Student: The target is holo-[acyl-carrier-protein] synthase from Spiroplasma: MKNVGIDIIEINRMQLKPEFIKRYLSQEEWKEFQTLATEFSKKQFLASKWALKEAIYKALPSEHLVFDQINITENEYGQPTVKIKDYQISLSLSHNQTNVVAIAICH

The starting nanobody is: EVQLVESGGGLVQPGGSLTLSCAASGFTFEDYNMAWYRQAPGKKRELVAGISPFWSTLYADSVKGRFTISRDNAKNSVYLQMNSLRAEDTAVYYCAAGEYSLSKLRTTADYWGQGTLVTVSS

Folding the sequences together gives this model.
């Protein structure tokens, strides 16, 4: 039976303090974050990664995950992907101008 | 040194209300998830409510609709408004703080307060 996690984050509440961000983004995500030009794009990126990682944590409650050790990438279709041990994890993300919703399904 | 200091506990009649407060120091309050737990005599400590740095919340099913958690980052404080109190809400209530996932607070926290007693009795 599959485990499912979902989370919703309000984009404008994200904090842009570097020491805060580095605790939650992987090194690769941090490098990508630094390329973003606007405050909104930075907040949307951070909200997206946080929502995905919270959803992943909810789908894998026994794993005690640390967020900066989770690296979310995109496949050729623009879908978020993650590798954690041998788990088969499907991710999806949607947002509007105010909120991000993320879902994680562990097969 | 991290300190979490609860206040506002006391004796209240069934159906009454109380507001618990927790003053925090020794860490960057605005970056932490904050939570309230409770422990009744002979029971395991349980999560009551949690709130993230981004105001996402979670509640135990037994308190949904009756309790509200809030935070004031300017005062380094977290609050629990408890309405429609029942005898079953009698417990020592603990303030707690944790990093990362808000859902992690269902199992553990990084810092704990000393607790404040709430007694709901006629």
């Amino acid at each position: 039976m599959k485990n499912v996690g979902i989370d919703i984050i309000e984009i404008n509440r994200m904090q842009l303090k570097p020491e805060f961000i580095k605790r939650y983004l992987s090194q690769e995500e941090w490098k990508e974050f630094q390329t973003l030009a606007t405050e909104f794009s930075k907040k949307q990126f951070l909200a997206s990664k946080w929502a995905l990682k919270e959803a992943i944590y909810k789908a894998l409650p026994s794993e005690h995950l640390v967020f900066d050790q989770i690296n979310i990438t995109e496949n050729e279709y623009g879908q978020p992907t993650v590798k954690i041990k041998d788990y088969q994890i499907s991710l999806s993300l949607s947002h509007n101008q105010t909120n991000v919703v993320a879902i994680a399904i562990c097969h | 040194e991290v300190q979490l200091v609860e206040s506002g506990g006391g004796l209240v009649q069934p159906g009454g209300s109380l507001t618990l407060s927790c003053a925090a120091s020794g860490f960057t309050f605005e970056d932490y998830n904050m939570a309230w737990y409770r422990q009744a005599p002979g029971k395991k400590r349980e999560l009551v409510a949690g709130i993230s740095p981004f105001w996402s919340t979670l509640y135990a099913d037994s308190v949904k609709g009756r309790f509200t958690i809030s935070r004031d980052n300017a005062k380094n404080s977290v609050y629990l408004q408890m309405n429609s109190l029942r005898a079953e809400d009698t417990a020592v209530y603990y303030c707690a703080a944790g990093e990362y996932s808000l859902s992690k607070l269902r199992t553990t926290a990084d810092y704990w307060g000393q607790g404040t007693l709430v007694t709901v009795s006629s």

All structures and all shifts in binding discussed here are computed predictions, and none has been checked by experiment.

What does D31F do in the binder's CDR1, numbering each chain sequentially?

Tutor: Asp31 forms salt bridges with the target's Lys17 and Arg23 and lies against its Phe20. The mutation is predicted to be beneficial, and this variant becomes the incumbent, the design on which further mutations are made. Phe31 gives up both salt bridges and rests against target Glu19, Phe20 and Arg23. Covering Phe20 and the hydrocarbon parts of its charged neighbours is probably worth more than the ion pairs.

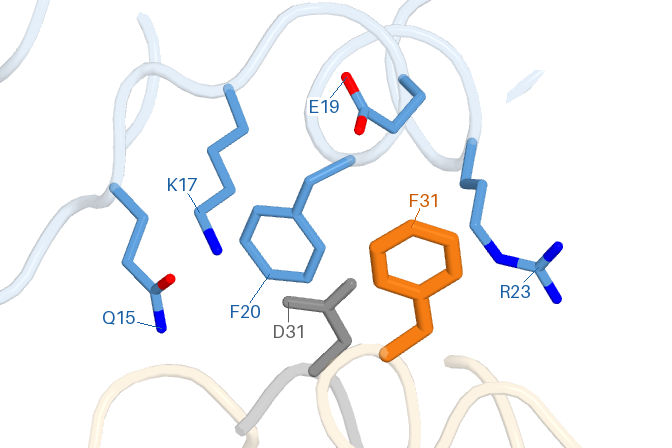
D31F is shown with the old side chain in gray, the new one in orange, and target Gln15, Lys17, Glu19, Phe20 and Arg23 in blue. In every panel, a dashed line is a polar contact in that particular model; only those that persist from model to model count as bonds in the text.

Student: How about S103E in CDR3?

Tutor: Ser103 hydrogen-bonds to target Glu54 through both backbone and side chain, and touches Lys58. Predicted affinity is higher with glutamate, so the incumbent takes it on. Glu103 keeps the backbone bond and lies along target Tyr57 and Lys58. A longer, negative side chain may suit the lysine's surroundings, although no salt bridge appears.

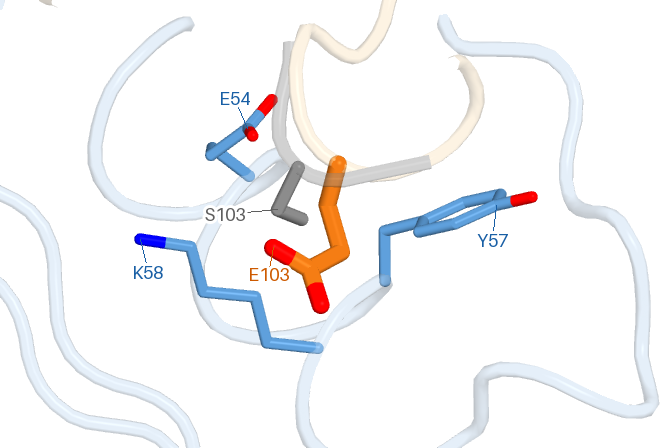
S103E is shown beside target Glu54, Tyr57 and Lys58.

Student: What happens with Y32F+E99K?

Tutor: Tyr32 in CDR1 only grazes target Arg23, while Glu99 in CDR3 forms a salt bridge with it. The variant ranks worse than the incumbent and is dropped. Phe32 has no stable contact, and Lys99 puts a positive charge near the arginine. Repulsion plausibly outweighs the new contacts that binder Phe31 and Tyr100 make with target Tyr24, but the effects of the two mutations are not separated.

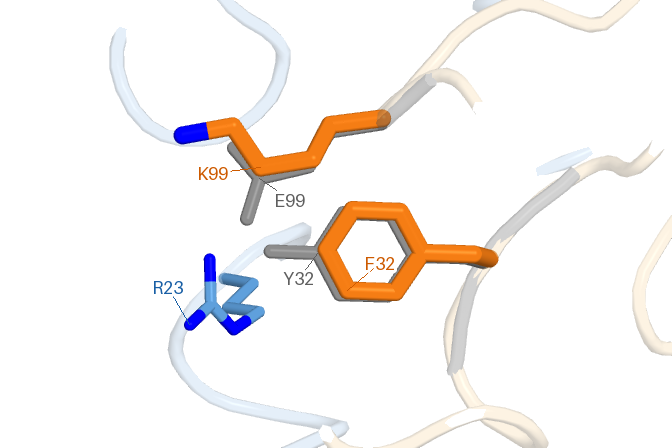
Y32F+E99K is shown with target Arg23.

Student: And P53V+F54L in CDR2?

Tutor: Pro53 touches target Phe20, and Phe54 sits among target Arg13, Met14, Phe20 and Trp50. The pair gives a predicted loss, so the incumbent stays. Val53 reaches Phe20 and Trp50, while Leu54 meets target Ile9, Met14 and Trp50 but leaves Arg13 and Phe20. Leucine may fill this site less well than a ring, or the loop may need proline's rigidity.

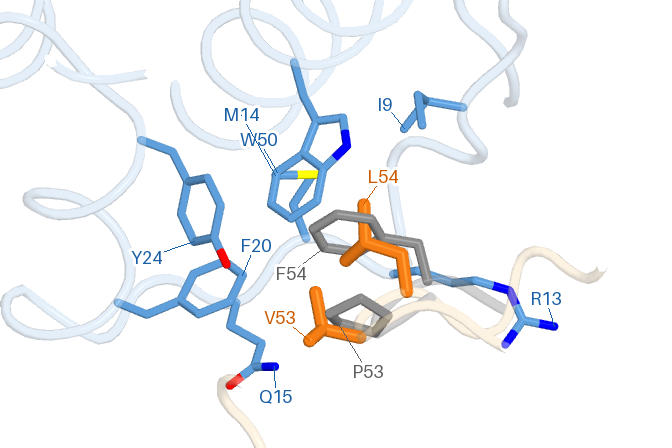
P53V+F54L is shown among target Ile9, Arg13, Met14, Gln15, Phe20, Tyr24 and Trp50.

Student: How does F54Y+S101Y compare?

Tutor: Phe54 has the contacts just described, and Ser101 in CDR3 hydrogen-bonds to target Glu54 while touching Tyr57 and Phe67. The combination is predicted to be deleterious and is not kept. Tyr54 retains the same partners. Tyr101 loses the bond to Glu54, but contacts target Lys53, Glu54, Tyr57, Leu65 and Phe67 and bonds to the Leu65 backbone. Touching more residues need not mean a better fit: crowding at 101 or a partly buried hydroxyl at 54 could be responsible.

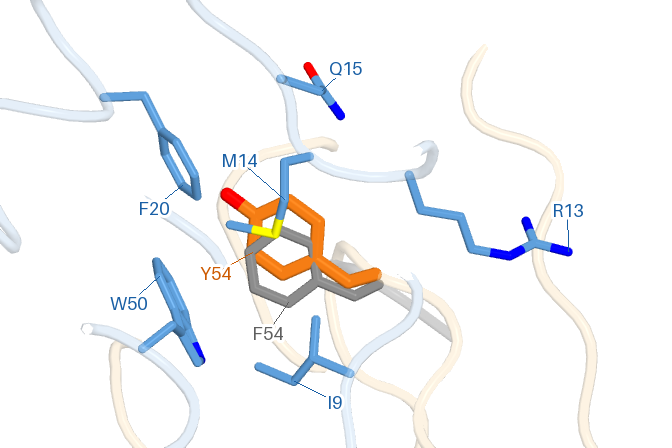
F54Y is shown with target Ile9, Arg13, Met14, Gln15, Phe20 and Trp50.

Student: What about S101A by itself?

Tutor: This removes the serine hydroxyl that bonds to target Glu54. The result is a predicted gain, and Ala101 joins the incumbent. It still nestles against target Tyr57 and Phe67. A small nonpolar group probably suits those rings, and the hydrogen bond may not have repaid the cost of stripping water from the hydroxyl.

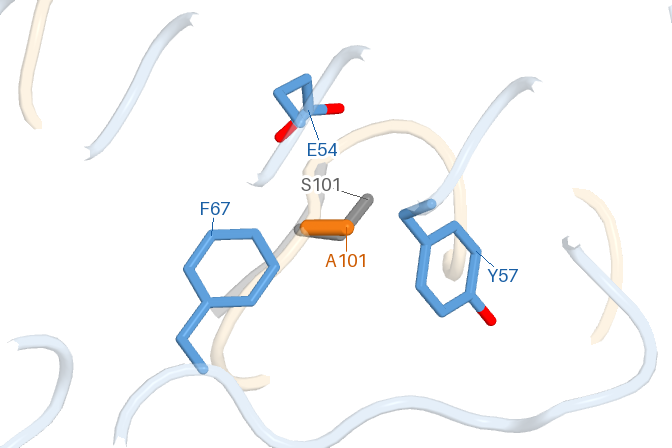
S101A is shown next to target Glu54, Tyr57 and Phe67.

Student: What does W55G do in CDR2?

Tutor: Trp55 leans on target Arg13. Its removal is predicted to be neutral, and the incumbent keeps tryptophan. Gly55 hardly reaches Arg13, but binder Phe54 gains a backbone hydrogen bond to it. Either the large ring contributes little or the new bond compensates.

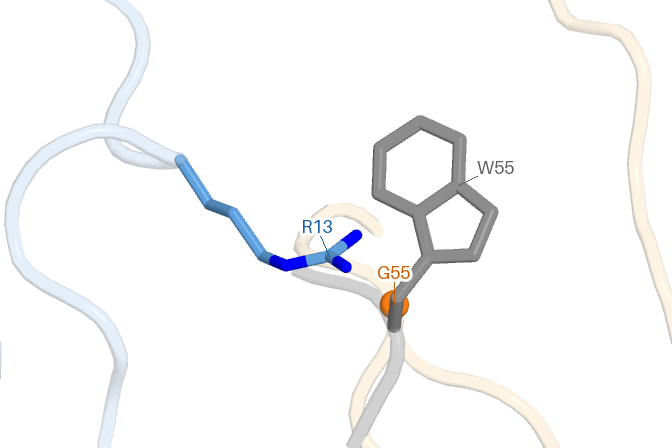
W55G is shown with target Arg13.

Student: And E103H?

Tutor: Glu103 has its backbone bond to target Glu54 and lies along Tyr57 and Lys58. With histidine, predicted affinity is lower, so glutamate remains. His103 makes the same contacts, which leaves the result unexplained by them. Losing the negative charge near Lys58 is one possibility.

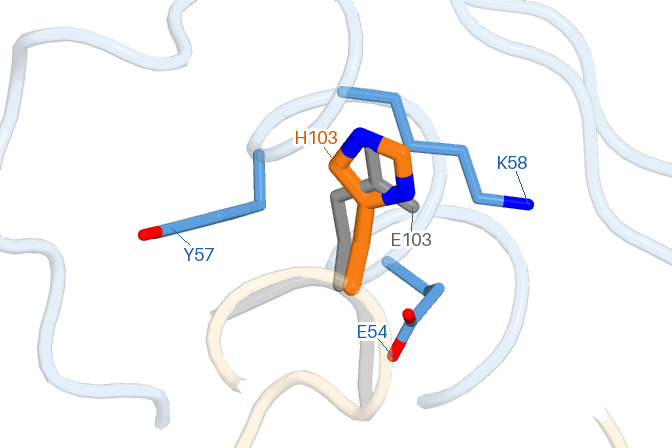
E103H is shown against target Glu54, Tyr57 and Lys58.

Student: How does F31V fare?

Tutor: Phe31 covers target Glu19, Phe20 and Arg23. Valine ranks worse and is set aside. It keeps Phe20 and Arg23 and adds a backbone hydrogen bond to target Tyr24, but no longer reaches Glu19. The short, branched side chain probably covers too little of this helix.

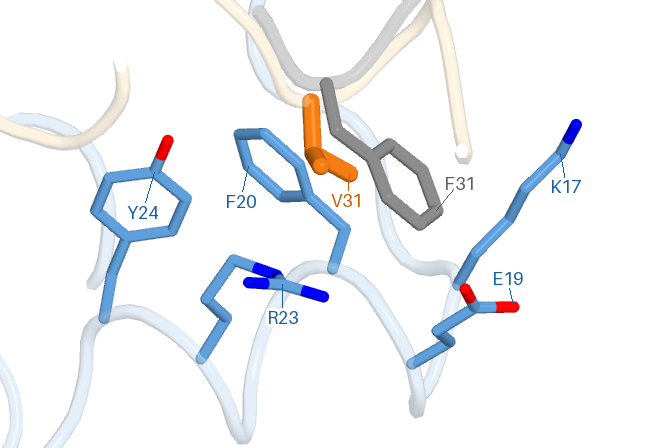
F31V is shown with target Lys17, Glu19, Phe20, Arg23 and Tyr24.

Student: What comes of L102Y in CDR3?

Tutor: Leu102 engages target Glu54 through a backbone hydrogen bond. Tyrosine brings a predicted loss, leaving the incumbent unchanged. Tyr102 keeps that bond, presses against Glu54 and adds hydrogen bonds to target Asp7 and Lys58. These contacts do not explain the loss, though shielding charged groups from water may cost more than the new bonds return.

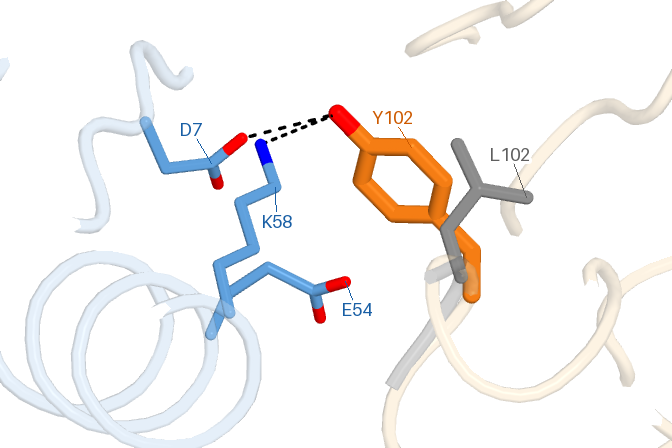
L102Y is shown near target Asp7, Glu54 and Lys58.

Student: What about Y32V+Y100F?

Tutor: Tyr32 brushes target Arg23, and Tyr100 in CDR3 rests on target Val66 and Phe67. Predicted affinity is about the same, and neither mutation is carried forward. Val32 has no lasting contact, Phe100 keeps both partners, and binder Phe31 picks up target Lys17. Unless opposing effects cancel, neither the ring at 32 nor the hydroxyl at 100 seems to matter much.

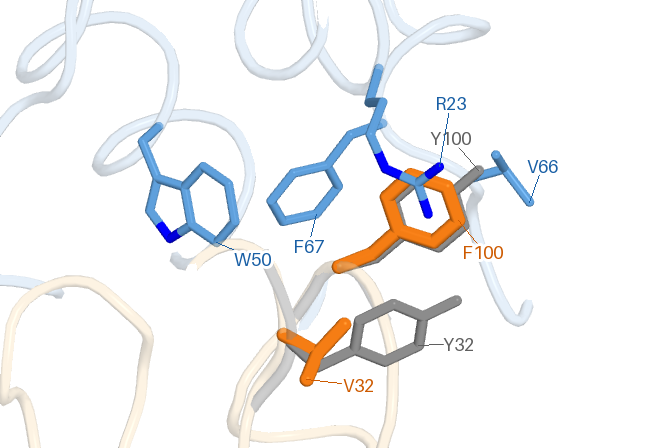
Y32V+Y100F is shown with target Arg23, Trp50, Val66 and Phe67.

Student: And F31M+E103D?

Tutor: Phe31 spans target Glu19, Phe20 and Arg23, while Glu103 meets target Glu54, Tyr57 and Lys58. This variant ranks worse, so both residues stay. Like valine, Met31 loses Glu19 and gains a backbone bond to target Tyr24. Asp103 preserves glutamate's contacts and charge with a shorter reach. The missing ring, the shorter acid or both could be the cause.

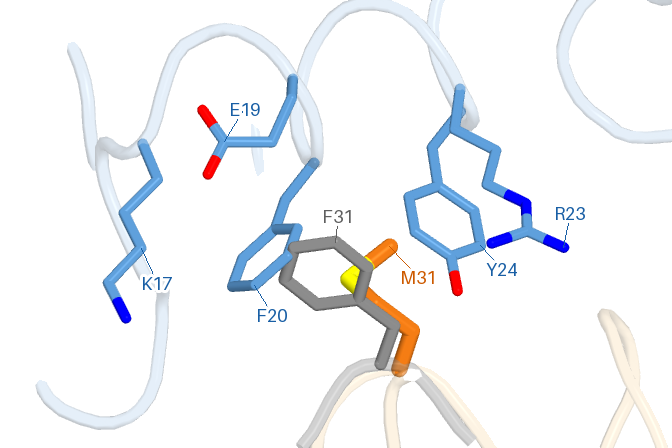
F31M is shown beside target Lys17, Glu19, Phe20, Arg23 and Tyr24.

Student: What is the effect of E99W?

Tutor: Glu99 makes the salt bridge to target Arg23. Predicted affinity is far lower with tryptophan, and the variant is discarded. Trp99 touches the arginine but cannot pair with its charge. Elsewhere, binder Phe31 loses contact with Arg23, and binder Tyr100 with target Phe67. This suggests that the bulky ring disturbs its neighbours as well as removing the ion pair.

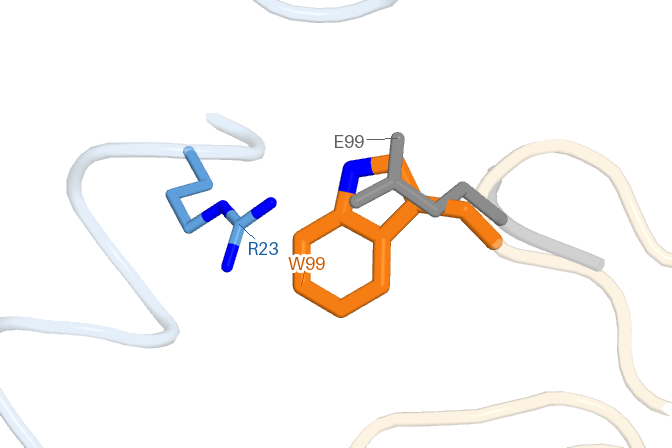
E99W is shown with target Arg23.

Student: How about W55E?

Tutor: This again replaces the tryptophan lying against target Arg13. The variant ranks about level with the incumbent, which is retained. Glu55 stays in contact with Arg13 and forms a salt bridge to it. Since tryptophan, glycine and glutamate all fare alike, the position appears tolerant, perhaps because water competes for the arginine.

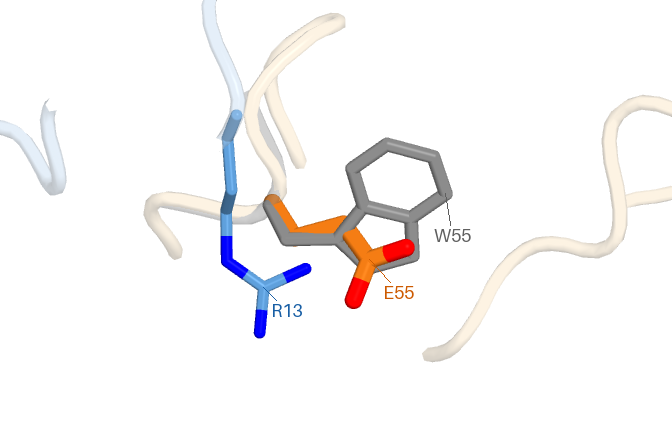
W55E is shown next to target Arg13.

Student: What happens with S52N+Y100G?

Tutor: Ser52 in CDR2 has no consistent contact with the target, and Tyr100 rests on target Val66 and Phe67. Together the mutations are predicted to be beneficial, and both enter the incumbent. Asn52 grazes target Trp50, Gly100 only skims Trp50 and Phe67, and binder Phe31 gains target Lys17. Such light contacts hardly account for the result. Glycine may let CDR3 settle more comfortably, but neither mutation can be credited alone.

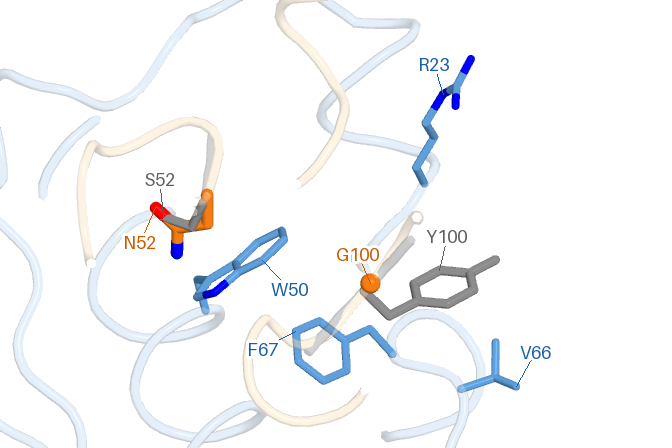
S52N+Y100G is shown among target Arg23, Trp50, Val66 and Phe67.

Student: And T28A in CDR1?

Tutor: Thr28 makes only glancing contact with target Glu19. The mutation is predicted to be neutral and is not adopted. Ala28 has no regular partner on the target, as might be expected of a peripheral position with little to lose.

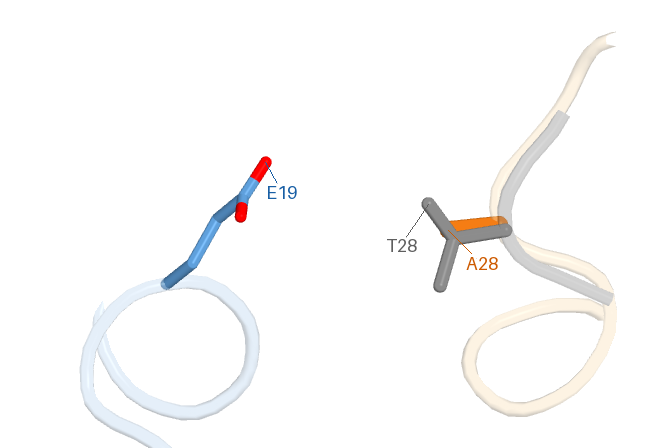
T28A is shown with target Glu19.

Student: What does L102K do?

Tutor: Leu102 still makes its backbone bond to target Glu54. Lysine is predicted to be deleterious, so leucine stays. Lys102 keeps the bond but brings a positive charge close to target Lys58. Binder Glu103 also loses its backbone bond to Glu54, and binder Phe31 its contact with target Lys17. Repulsion may shift the loop, and together with the tyrosine result this suggests that polar side chains fit poorly here.

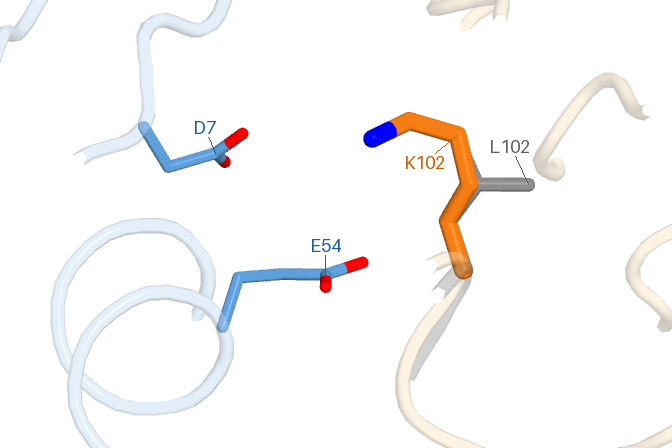
L102K is shown near target Asp7 and Glu54.

Student: How does G100T compare?

Tutor: Gly100 is just within reach of target Trp50 and Phe67. Threonine gives a predicted loss, and the incumbent keeps glycine. Thr100 makes firmer contact with Phe67, so lost packing is an unlikely cause. Its branched side chain may resist a backbone shape that glycine adopts easily.

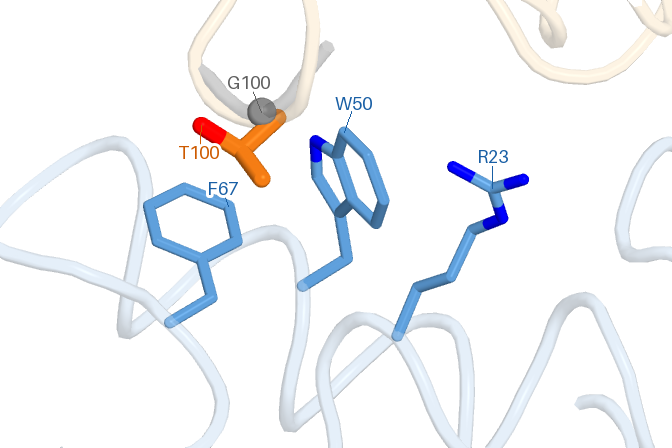
G100T is shown with target Arg23, Trp50 and Phe67.

Student: What about E103Q?

Tutor: Glu103 lies along target Tyr57 and Lys58, with its backbone bonded to Glu54. Glutamine ranks worse and is not taken up. Gln103 preserves all of these contacts. Because it is almost the same size as glutamate but uncharged, the comparison points to the negative charge as the likely advantage.

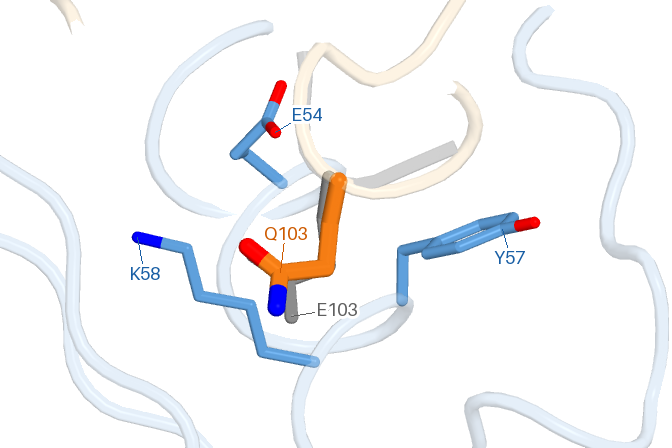
E103Q is shown beside target Glu54, Tyr57 and Lys58.

Student: Which design ranks best overall?

Tutor: The incumbent carrying D31F+S52N+Y100G+S101A+S103E does. Its predicted affinity is far higher than that of the starting nanobody, and its interface is modelled with confidence.

Its sequence is: EVQLVESGGGLVQPGGSLTLSCAASGFTFEFYNMAWYRQAPGKKRELVAGINPFWSTLYADSVKGRFTISRDNAKNSVYLQMNSLRAEDTAVYYCAAGEGALEKLRTTADYWGQGTLVTVSS

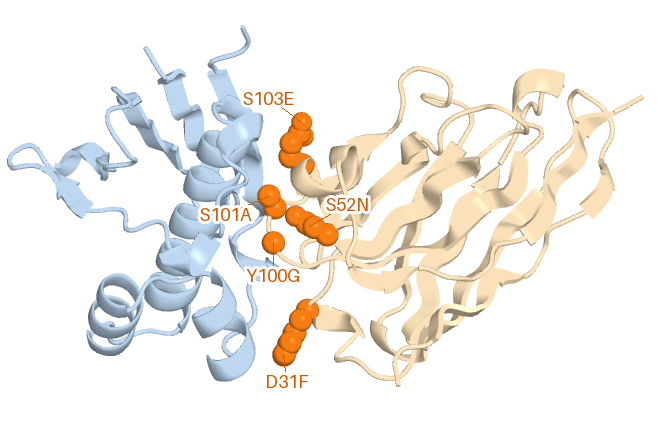
The whole final complex is shown with the target in pale blue, the binder in pale orange and the side chains that differ from the start as orange spheres.

Student: So what does this target want from a binder?

Tutor: The predictions favor aromatic rings around the target's Phe20. Binder Phe31 covers target Lys17, Glu19, Phe20 and Arg23, and ranks above aspartate or valine. Binder Phe54 sits among target Arg13, Met14, Phe20 and Trp50, with Pro53 alongside, although the evidence for these two comes only from paired mutations. Acidic residues complete this side, with binder Glu30 pairing with target Lys17 and binder Glu99 with target Arg23.

Along the rest of CDR3, they favor glycine at 100, in company with Asn52 in CDR2, and a small nonpolar alanine at 101 against target Tyr57 and Phe67. Binder Leu102 and Glu103 hold target Glu54 through backbone hydrogen bonds, with position 103 apparently best served by a long, negative side chain near target Lys58. Binder Lys104 adds contact with target Tyr57. Positions 28 and 55, and possibly 32, look tolerant.

The predictions argue against positive charges beside target Arg23 or Lys58, tyrosine at binder position 102, threonine at 100 and, most strongly, tryptophan in place of Glu99. An added hydrogen bond or salt bridge does not by itself raise predicted affinity here, where a side chain's size, shape and charge all seem to need to suit its surroundings.